A tryptophan on a surface helix is the most distinctive residue of this site on a bacterial CoA-binding domain-containing protein. The site also takes in a proline-bearing loop, helical glutamates and several arginines.

The target sequence is: MLDLKEGRGPVPLLSDTEARELLRRARRIAVVGASPRPDRPSHGVMAYLMASGYECVPVNPNAREVLGVRCYGTLAEAAAATGPFDVVDVFRRSELTPLIARAAVAAGARCLWLQLGVVGWEAARIAHEGGLAVVMDRCTRIEHARIGSA

The starting binder, a three-helix miniprotein of 92 residues, is: DKEREAFRKQYEKLEREMERSFEENKRMFERNKDRMSRRERRQFRREMKRYEKRRKRLAKQMAETEEKYERLARNGESVEDLFEDFFDEALN

Co-folded model of the target and the binder:
């Protein structure tokens, strides 16, 4: 897990506090790499976020539906159908993340959120230069669960 | 055979995009490594290693998928789920 206090990486990332505040204010979340398979991490995280009150929109070209929600093949299609996303929550291999970052910028999302174990500095650069906040190597479920800890 | 050719084109597009994205990350790392923490540099090196392992595994899975396609098609059996299963595994 990245230690933001020690890192001076080439792209500014949100701190844990900033990421939690962003989640607290968010309403619509695109789940890129959402899966109908219960054994995939994205399935359980999407279920958690839906139960927490978020409008989750699954994006996966190889699924028609995830957790009872219509799944879109691309982020552009999802945004056109539902409106802009506060968070693009990415469950994809790190080598695919620059492609996803370009799509998130084009869709006018507010934040690119690369999930736990997903590290993509070029994706972060693309998103940041496109005006998005960036979270990297963090789980939305874990950070959401910590919002209520005062 | 139309489905086989579409599958091969989709795989080749995916592979090219993965390679391009990884090379972009590598160039960014080389340009900026002096501004990165020791932990961040170590994590990038691990990602390079993981990428090479995943490329090899994906190429093997592609060869196996094409082999299965040929067997199923020769026997007049359904091939629809074969390509979907491949891309589900490749993207996750």
């Amino acid at each position: 897990m990245l230690d933001l206090k020690e890192g001076r990486g080439p792209v500014p990332l949100l701190s844990d506090t900033e990421a939690r505040e962003l989640l607290r204010r968010a309403r619509r979340i695109a789940v890129v790499g959402a899966s109908p398979r219960p054994d995939r991490p994205s399935h359980g995280v999407m279920a958690y976020l839906m139960a927490s009150g978020y409008e989750c929109v699954p994006v996966n070209p190889n699924a028609r539906e995830v957790l009872g929600v219509r799944c879109y093949g691309t982020l552009a299609e999802a945004a056109a159908a539902t409106g802009p996303f506060d968070v693009v929550d990415v469950f994809r291999r790190s080598e695919l993340t620059p492609l996803i970052a370009r799509a998130a910028v084009a869709a006018g999302a507010r934040c690119l959120w690369l999930q736990l174990g997903v590290v993509g500095w070029e994706a972060a650069r693309i998103a940041h230069e496109g005006g998005l906040a960036v979270v990297m190597d963090r789980c939305t479920r874990i950070e959401h669960a910590r919002i209520g800890s005062a | 055979d139309k489905e086989r050719e579409a599958f091969r084109k989709q795989y080749e597009k995916l592979e090219r995009e993965m390679e391009r994205s990884f090379e972009e990350n590598k160039r960014m790392f080389e340009r900026n490594k002096d501004r990165m923490s020791r932990r961040e540099r170590r994590q990038f090196r691990r990602e390079m290693k993981r990428y090479e392992k995943r490329r090899k595994r994906l190429a093997k899975q592609m060869a196996e998928t094409e082999e299965k396609y040929e067997r199923l098609a020769r026997n007049g059996e359904s091939v629809e789920d074969l390509f979907e299963d491949f891309f589900d595994e490749a993207l996750n």

All structures and binding effects here are model predictions, and experiments might show otherwise. Each variant is compared with the parent sequence, the best design up to that point. Residues belong to the binder unless assigned to the target.

The first variant, Q43K in helix 2 with E89L in helix 3, is predicted to bind about as tightly as the parent sequence and is set aside. K43 rests against target L2, which glutamine only grazed. L89 gives up a salt bridge to target R40 but keeps its backbone hydrogen bond to target R93, so the bridge may be dispensable or its loss offset.

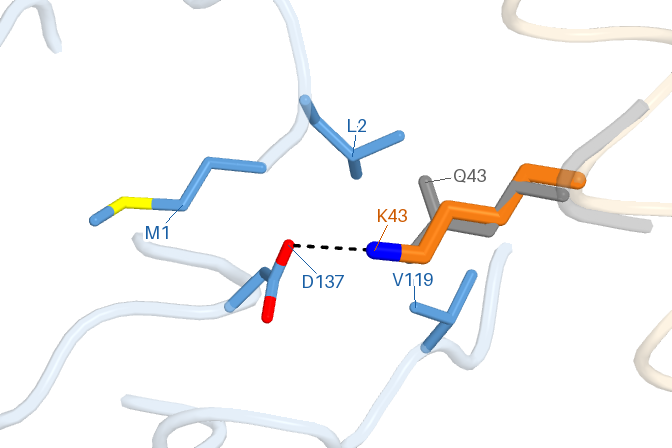
Q43K is shown near target L2 and V119, with the old side chain in gray, the new one in orange and target residues in blue. Here and below, any dashes link polar atoms that lie close in one sampled model; the discussion ignores those that don't recur across predictions.

Pairing E17M in helix 1 with R39Y in helix 2 also leaves predicted binding essentially unchanged. Methionine lies against target L99 as glutamate did, while position 39 trades a salt bridge with target D3 for a hydrogen bond to target D137. Neither mutation is kept.

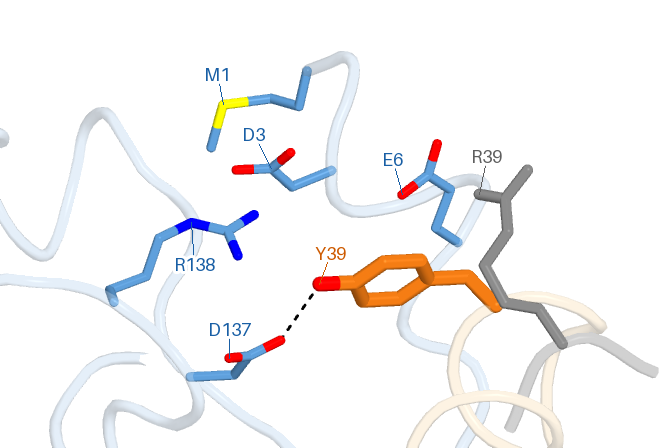
R39Y is shown with target D3, E6, D137 and R138.

With M28H in helix 1 and A90Y and L91Q in helix 3, the binder is predicted to bind more weakly. In the parent sequence, M28 sits among target P10, W121, E122 and R125, the A90 backbone bonds to target R93, and L91 leans on target R92. The variant cannot be placed reliably, so the cost of making two hydrophobic contacts polar, or of enlarging alanine, remains conjecture.

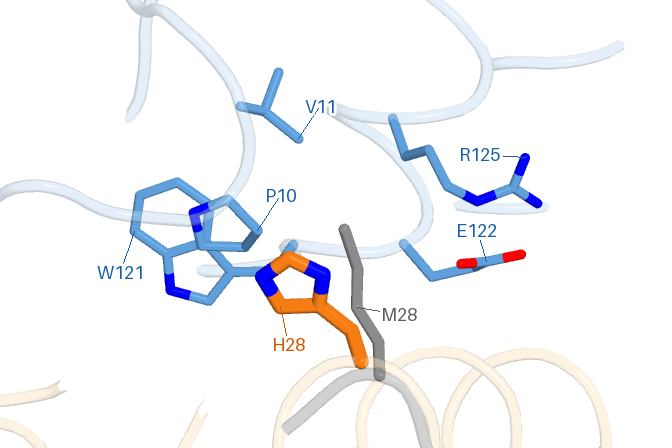
M28H is overlaid on the parent pose beside target P10, W121, E122 and R125.

Y51Q in helix 2 and N92Q at the C-terminus give a variant that is predicted to bind more tightly, and it becomes the parent sequence. Position 51 contacts target E95 either way. Whereas N92 only skimmed the surface, Q92 lies against target R40 and forms a main-chain hydrogen bond with the backbone of target R93. The extra methylene plausibly supplies the reach, although the mutations are not separated and E17 also gains a salt bridge to target R102.

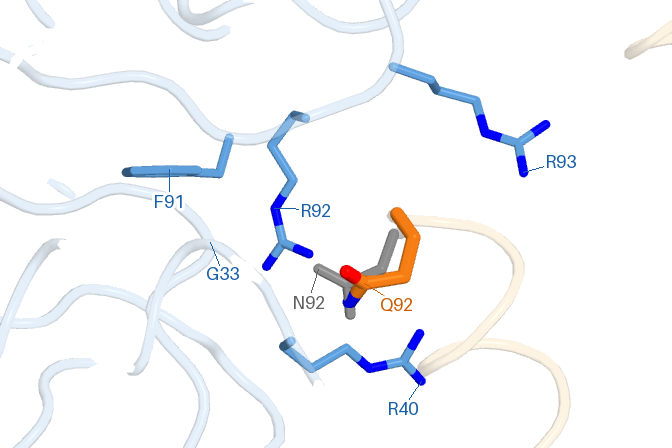
N92Q is shown among target R40, F91, R92 and R93.

The helix 3 pair A90Q and L91R is predicted to bind far more weakly. No dependable complex emerges to show what becomes of the parent's contacts with target R92 and R93. Repulsion is a reasonable suspect, since a positive charge replaces leucine beside these arginines, but the larger residue at position 90 may also interfere.

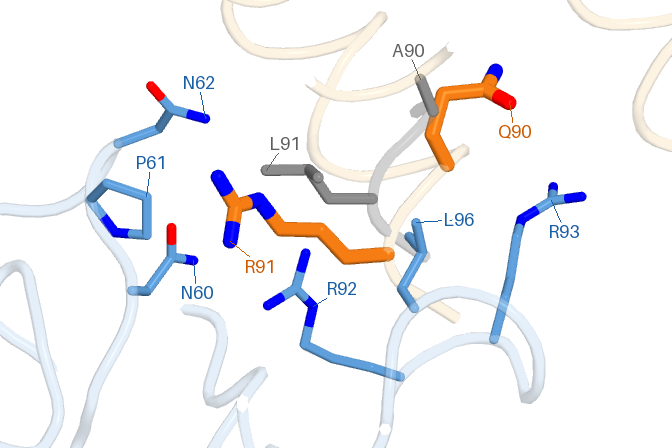
L91R and A90Q are shown with target P61, R92, R93 and L96.

Combining N25Q and M28F in helix 1 with Q43L in helix 2 yields tighter predicted binding, and all three are carried forward. F28 keeps methionine's partners, target P10, W121, E122 and R125, and adds target V11. A broad aromatic ring suits the flat faces of proline and tryptophan. It is the likeliest contributor, because position 25 loses its hydrogen bond to the backbone of target E122 and position 43 loses contact with target V119, but no variant isolates it.

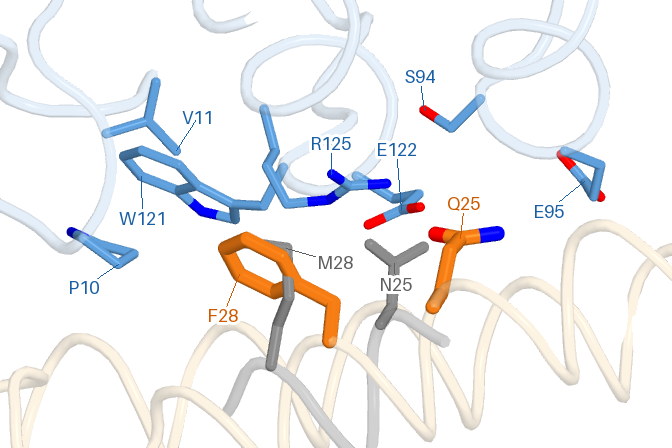
M28F and N25Q are shown with target P10, V11, E95, W121 and E122.

A variant carrying E17A and F28L, both in helix 1, is predicted to bind more weakly. Position 17 makes only marginal contact before and after. Leucine still meets target P10 and W121 but no longer reaches target V11, E122 or R125, suggesting that this patch rewards coverage as well as hydrophobicity.

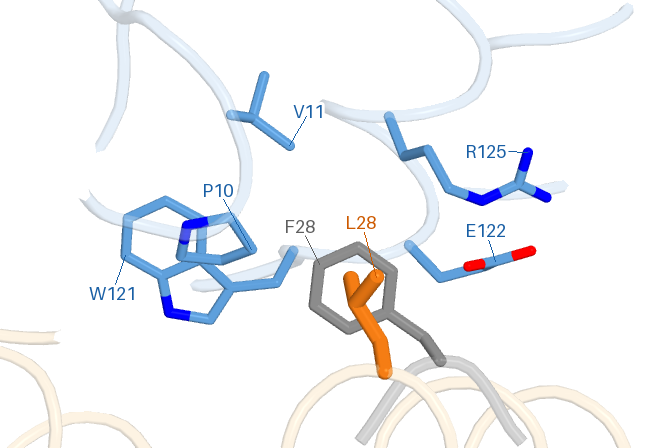
F28L is shown against target P10, V11, W121, E122 and R125.

At the C-terminus, L91E with Q92N weakens predicted binding. E91 looks well accommodated, forming a salt bridge with target R92, hydrogen bonds with target N62 and R93, and a contact with target L96. N92 bonds to target R92 but lacks glutamine's contacts with target R40 and R93. That loss, or the cost of stripping water from a carboxylate, may outweigh the new interactions.

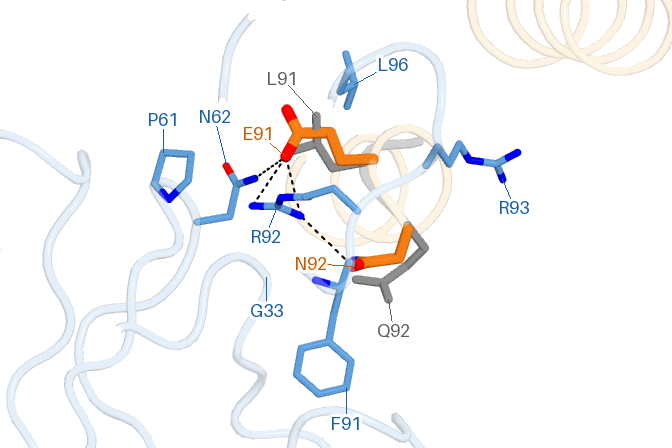
L91E and Q92N are shown with target N62, R92, R93 and L96.

Q25I alone, in helix 1, is predicted to make the design bind far more weakly. Glutamine only brushed target S94, E95 and E122, and isoleucine has no lasting partner, so direct contacts explain little. Nearby, however, S21 loses its hydrogen bond to the target E95 backbone and its contact with target P98, and E24 loses its salt bridge to target R102. The β-branched, nonpolar side chain may alter how the helix is seated.

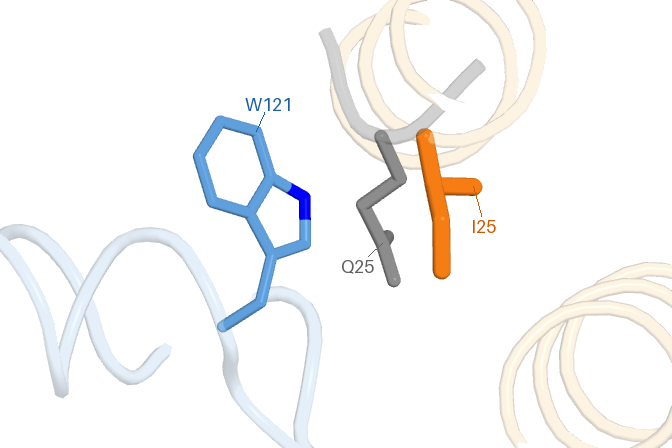
Q25I is shown near target W121, with the parent binder overlaid on the new pose.

When R20V and E24P in helix 1 accompany E40L in helix 2, predicted binding is again far weaker. The variant's placement is uncertain. In the parent sequence, R20 lies near the like charge of target R102, E24 pairs with that arginine, and E40 grazes target R8, G9 and P10. Proline is the most plausible culprit, as it both removes the charge and disrupts helical hydrogen bonding.

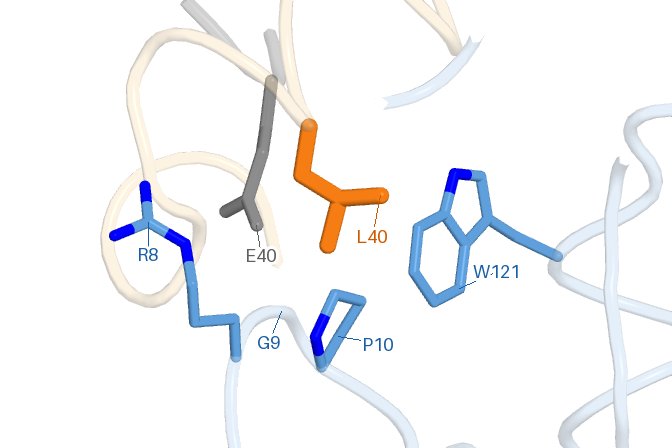
E40L is overlaid on the parent pose near target R8, G9, P10 and W121.

The combination of R35K, E40V and E89R, one in each helix, is predicted to bind much more weakly. K35 loses arginine's faint contact with target G9 and P10, while V40 settles against target G9. R89 forfeits both the salt bridge to target R40 and the backbone bond to target R93, and F28 parts from target W121. Since leucine was tolerated at position 89 in an earlier parent, charge reversal may matter more than loss of the acid.

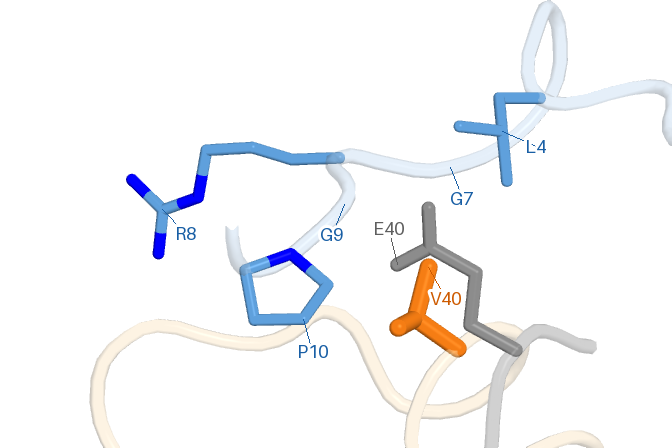
E40V is shown beside target R8, G9 and P10.

With the single terminal mutation Q92P, the binder is predicted to bind more weakly. Proline touches target F91 in place of glutamine's contacts with target R40 and R93. The whole binder shifts, and S21 loses its bond to the target E95 backbone. Proline's constrained ring and missing amide hydrogen may be incompatible with the earlier main-chain pairing.

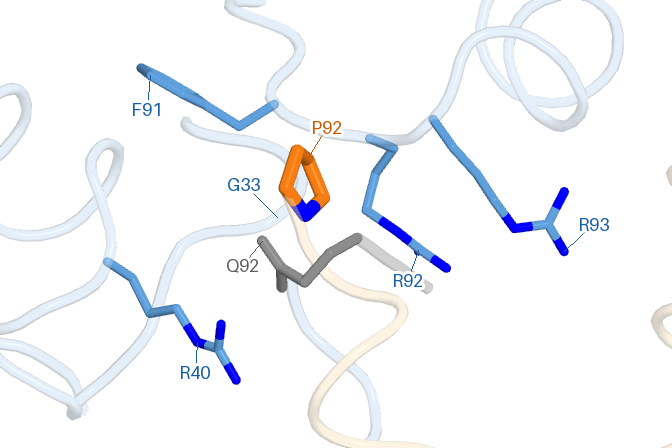
Q92P is shown with target R40, F91, R92 and R93.

Weaker binding is also predicted for the parent's helix 2 and terminal positions when they carry F44Y and Q92H. Tyrosine loses phenylalanine's slight contact with target W121, and histidine bonds to the backbone of target G33 instead of engaging target R40 and R93. The salt bridge between E24 and target R102 disappears too. This fits a preference for glutamine at position 92, though F44Y may share the cost.

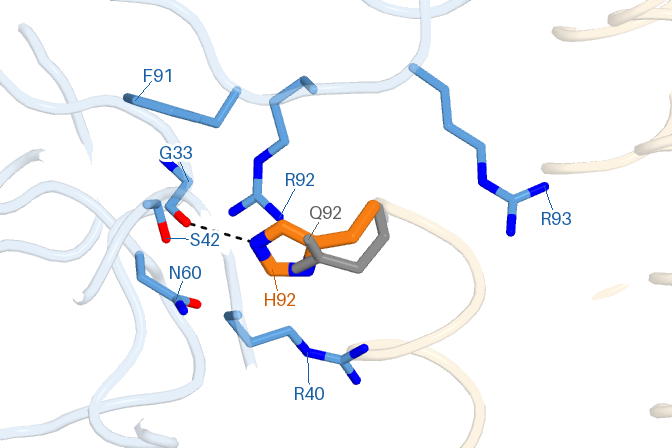
Q92H is shown with target G33, R40, R92 and R93.

The Q61K variant, altered in helix 2, is predicted to bind more tightly and becomes the parent sequence. Neither residue makes sustained contact with the target, so local contacts do not explain the gain. Elsewhere, E47 now rests on target S94 and hydrogen-bonds to it, which may reflect an indirect effect.

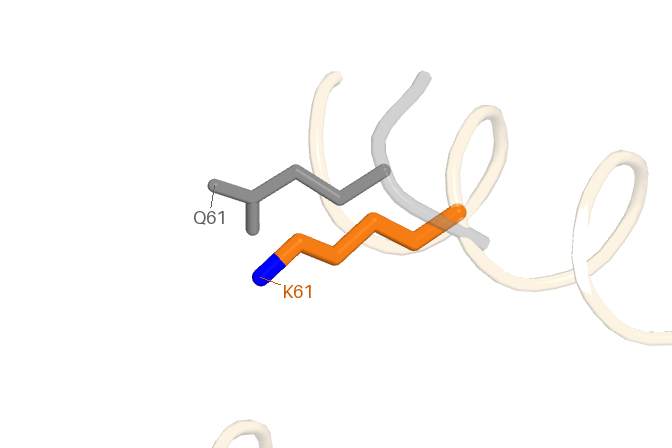
Q61K is shown with no target residue close enough to be drawn.

R35L at the end of helix 1, together with the reversion L43Q in helix 2, tightens predicted binding, and both are retained. Leucine gives up arginine's hydrogen bond to the backbone of target P10 but stays against that proline, a suitable nonpolar partner. Where L43 only grazed target L2, Q43 contacts target V119 and hydrogen-bonds to target W121. Either mutation could account for the gain, and Q43L may earlier have been merely a passenger.

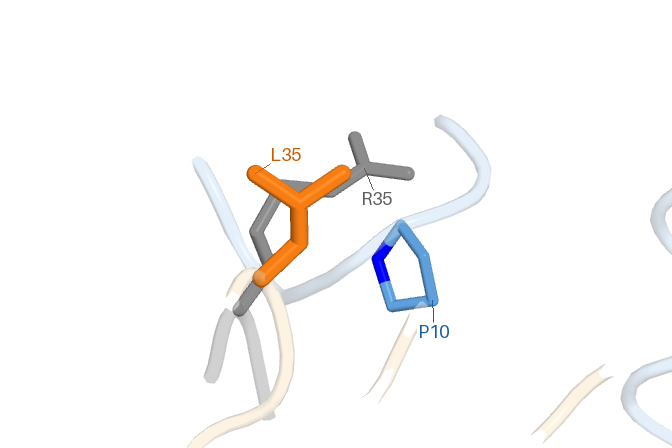
R35L is shown beside target P10.

This last variant is the best overall. It differs from the start by N25Q, M28F, R35L, Y51Q, Q61K and N92Q, has a confidently modelled interface, and is predicted to bind far more tightly than the starting binder.

Its sequence is: DKEREAFRKQYEKLEREMERSFEEQKRFFERNKDLMSRRERRQFRREMKRQEKRRKRLAKKMAETEEKYERLARNGESVEDLFEDFFDEALQ

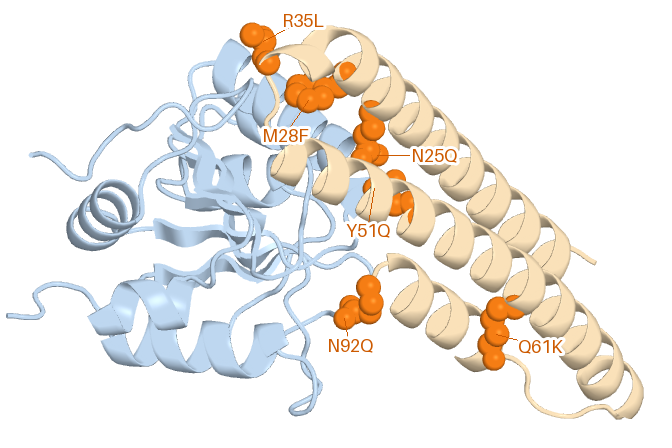
The final complex is shown with the target in pale blue, the binder in pale orange and side chains that differ from the start as orange spheres.

The predictions favor a binder that serves two chemically different regions. Around target P10 and W121, they favor phenylalanine at position 28, supported by leucine at 35 and a hydrogen-bonding glutamine at 43. At target R37, R40, R92 and R93, they favor acidic residues at 88 and 89, alanine at 90, leucine at 91 and glutamine at 92, with the main chain free to form hydrogen bonds. Between these regions, E17 and E24 pair with target R102, S21 and R54 engage target E95, and E47 bonds to target S94.

The clearest things to avoid are isoleucine at position 25, where amide side chains are tolerated, and proline at 92. Combined mutations also argue, less directly, against proline within helix 1, leucine or histidine at 28, bulk at 90, polar replacements at 91, and positive charge at 89 or 91, facing the target's arginines.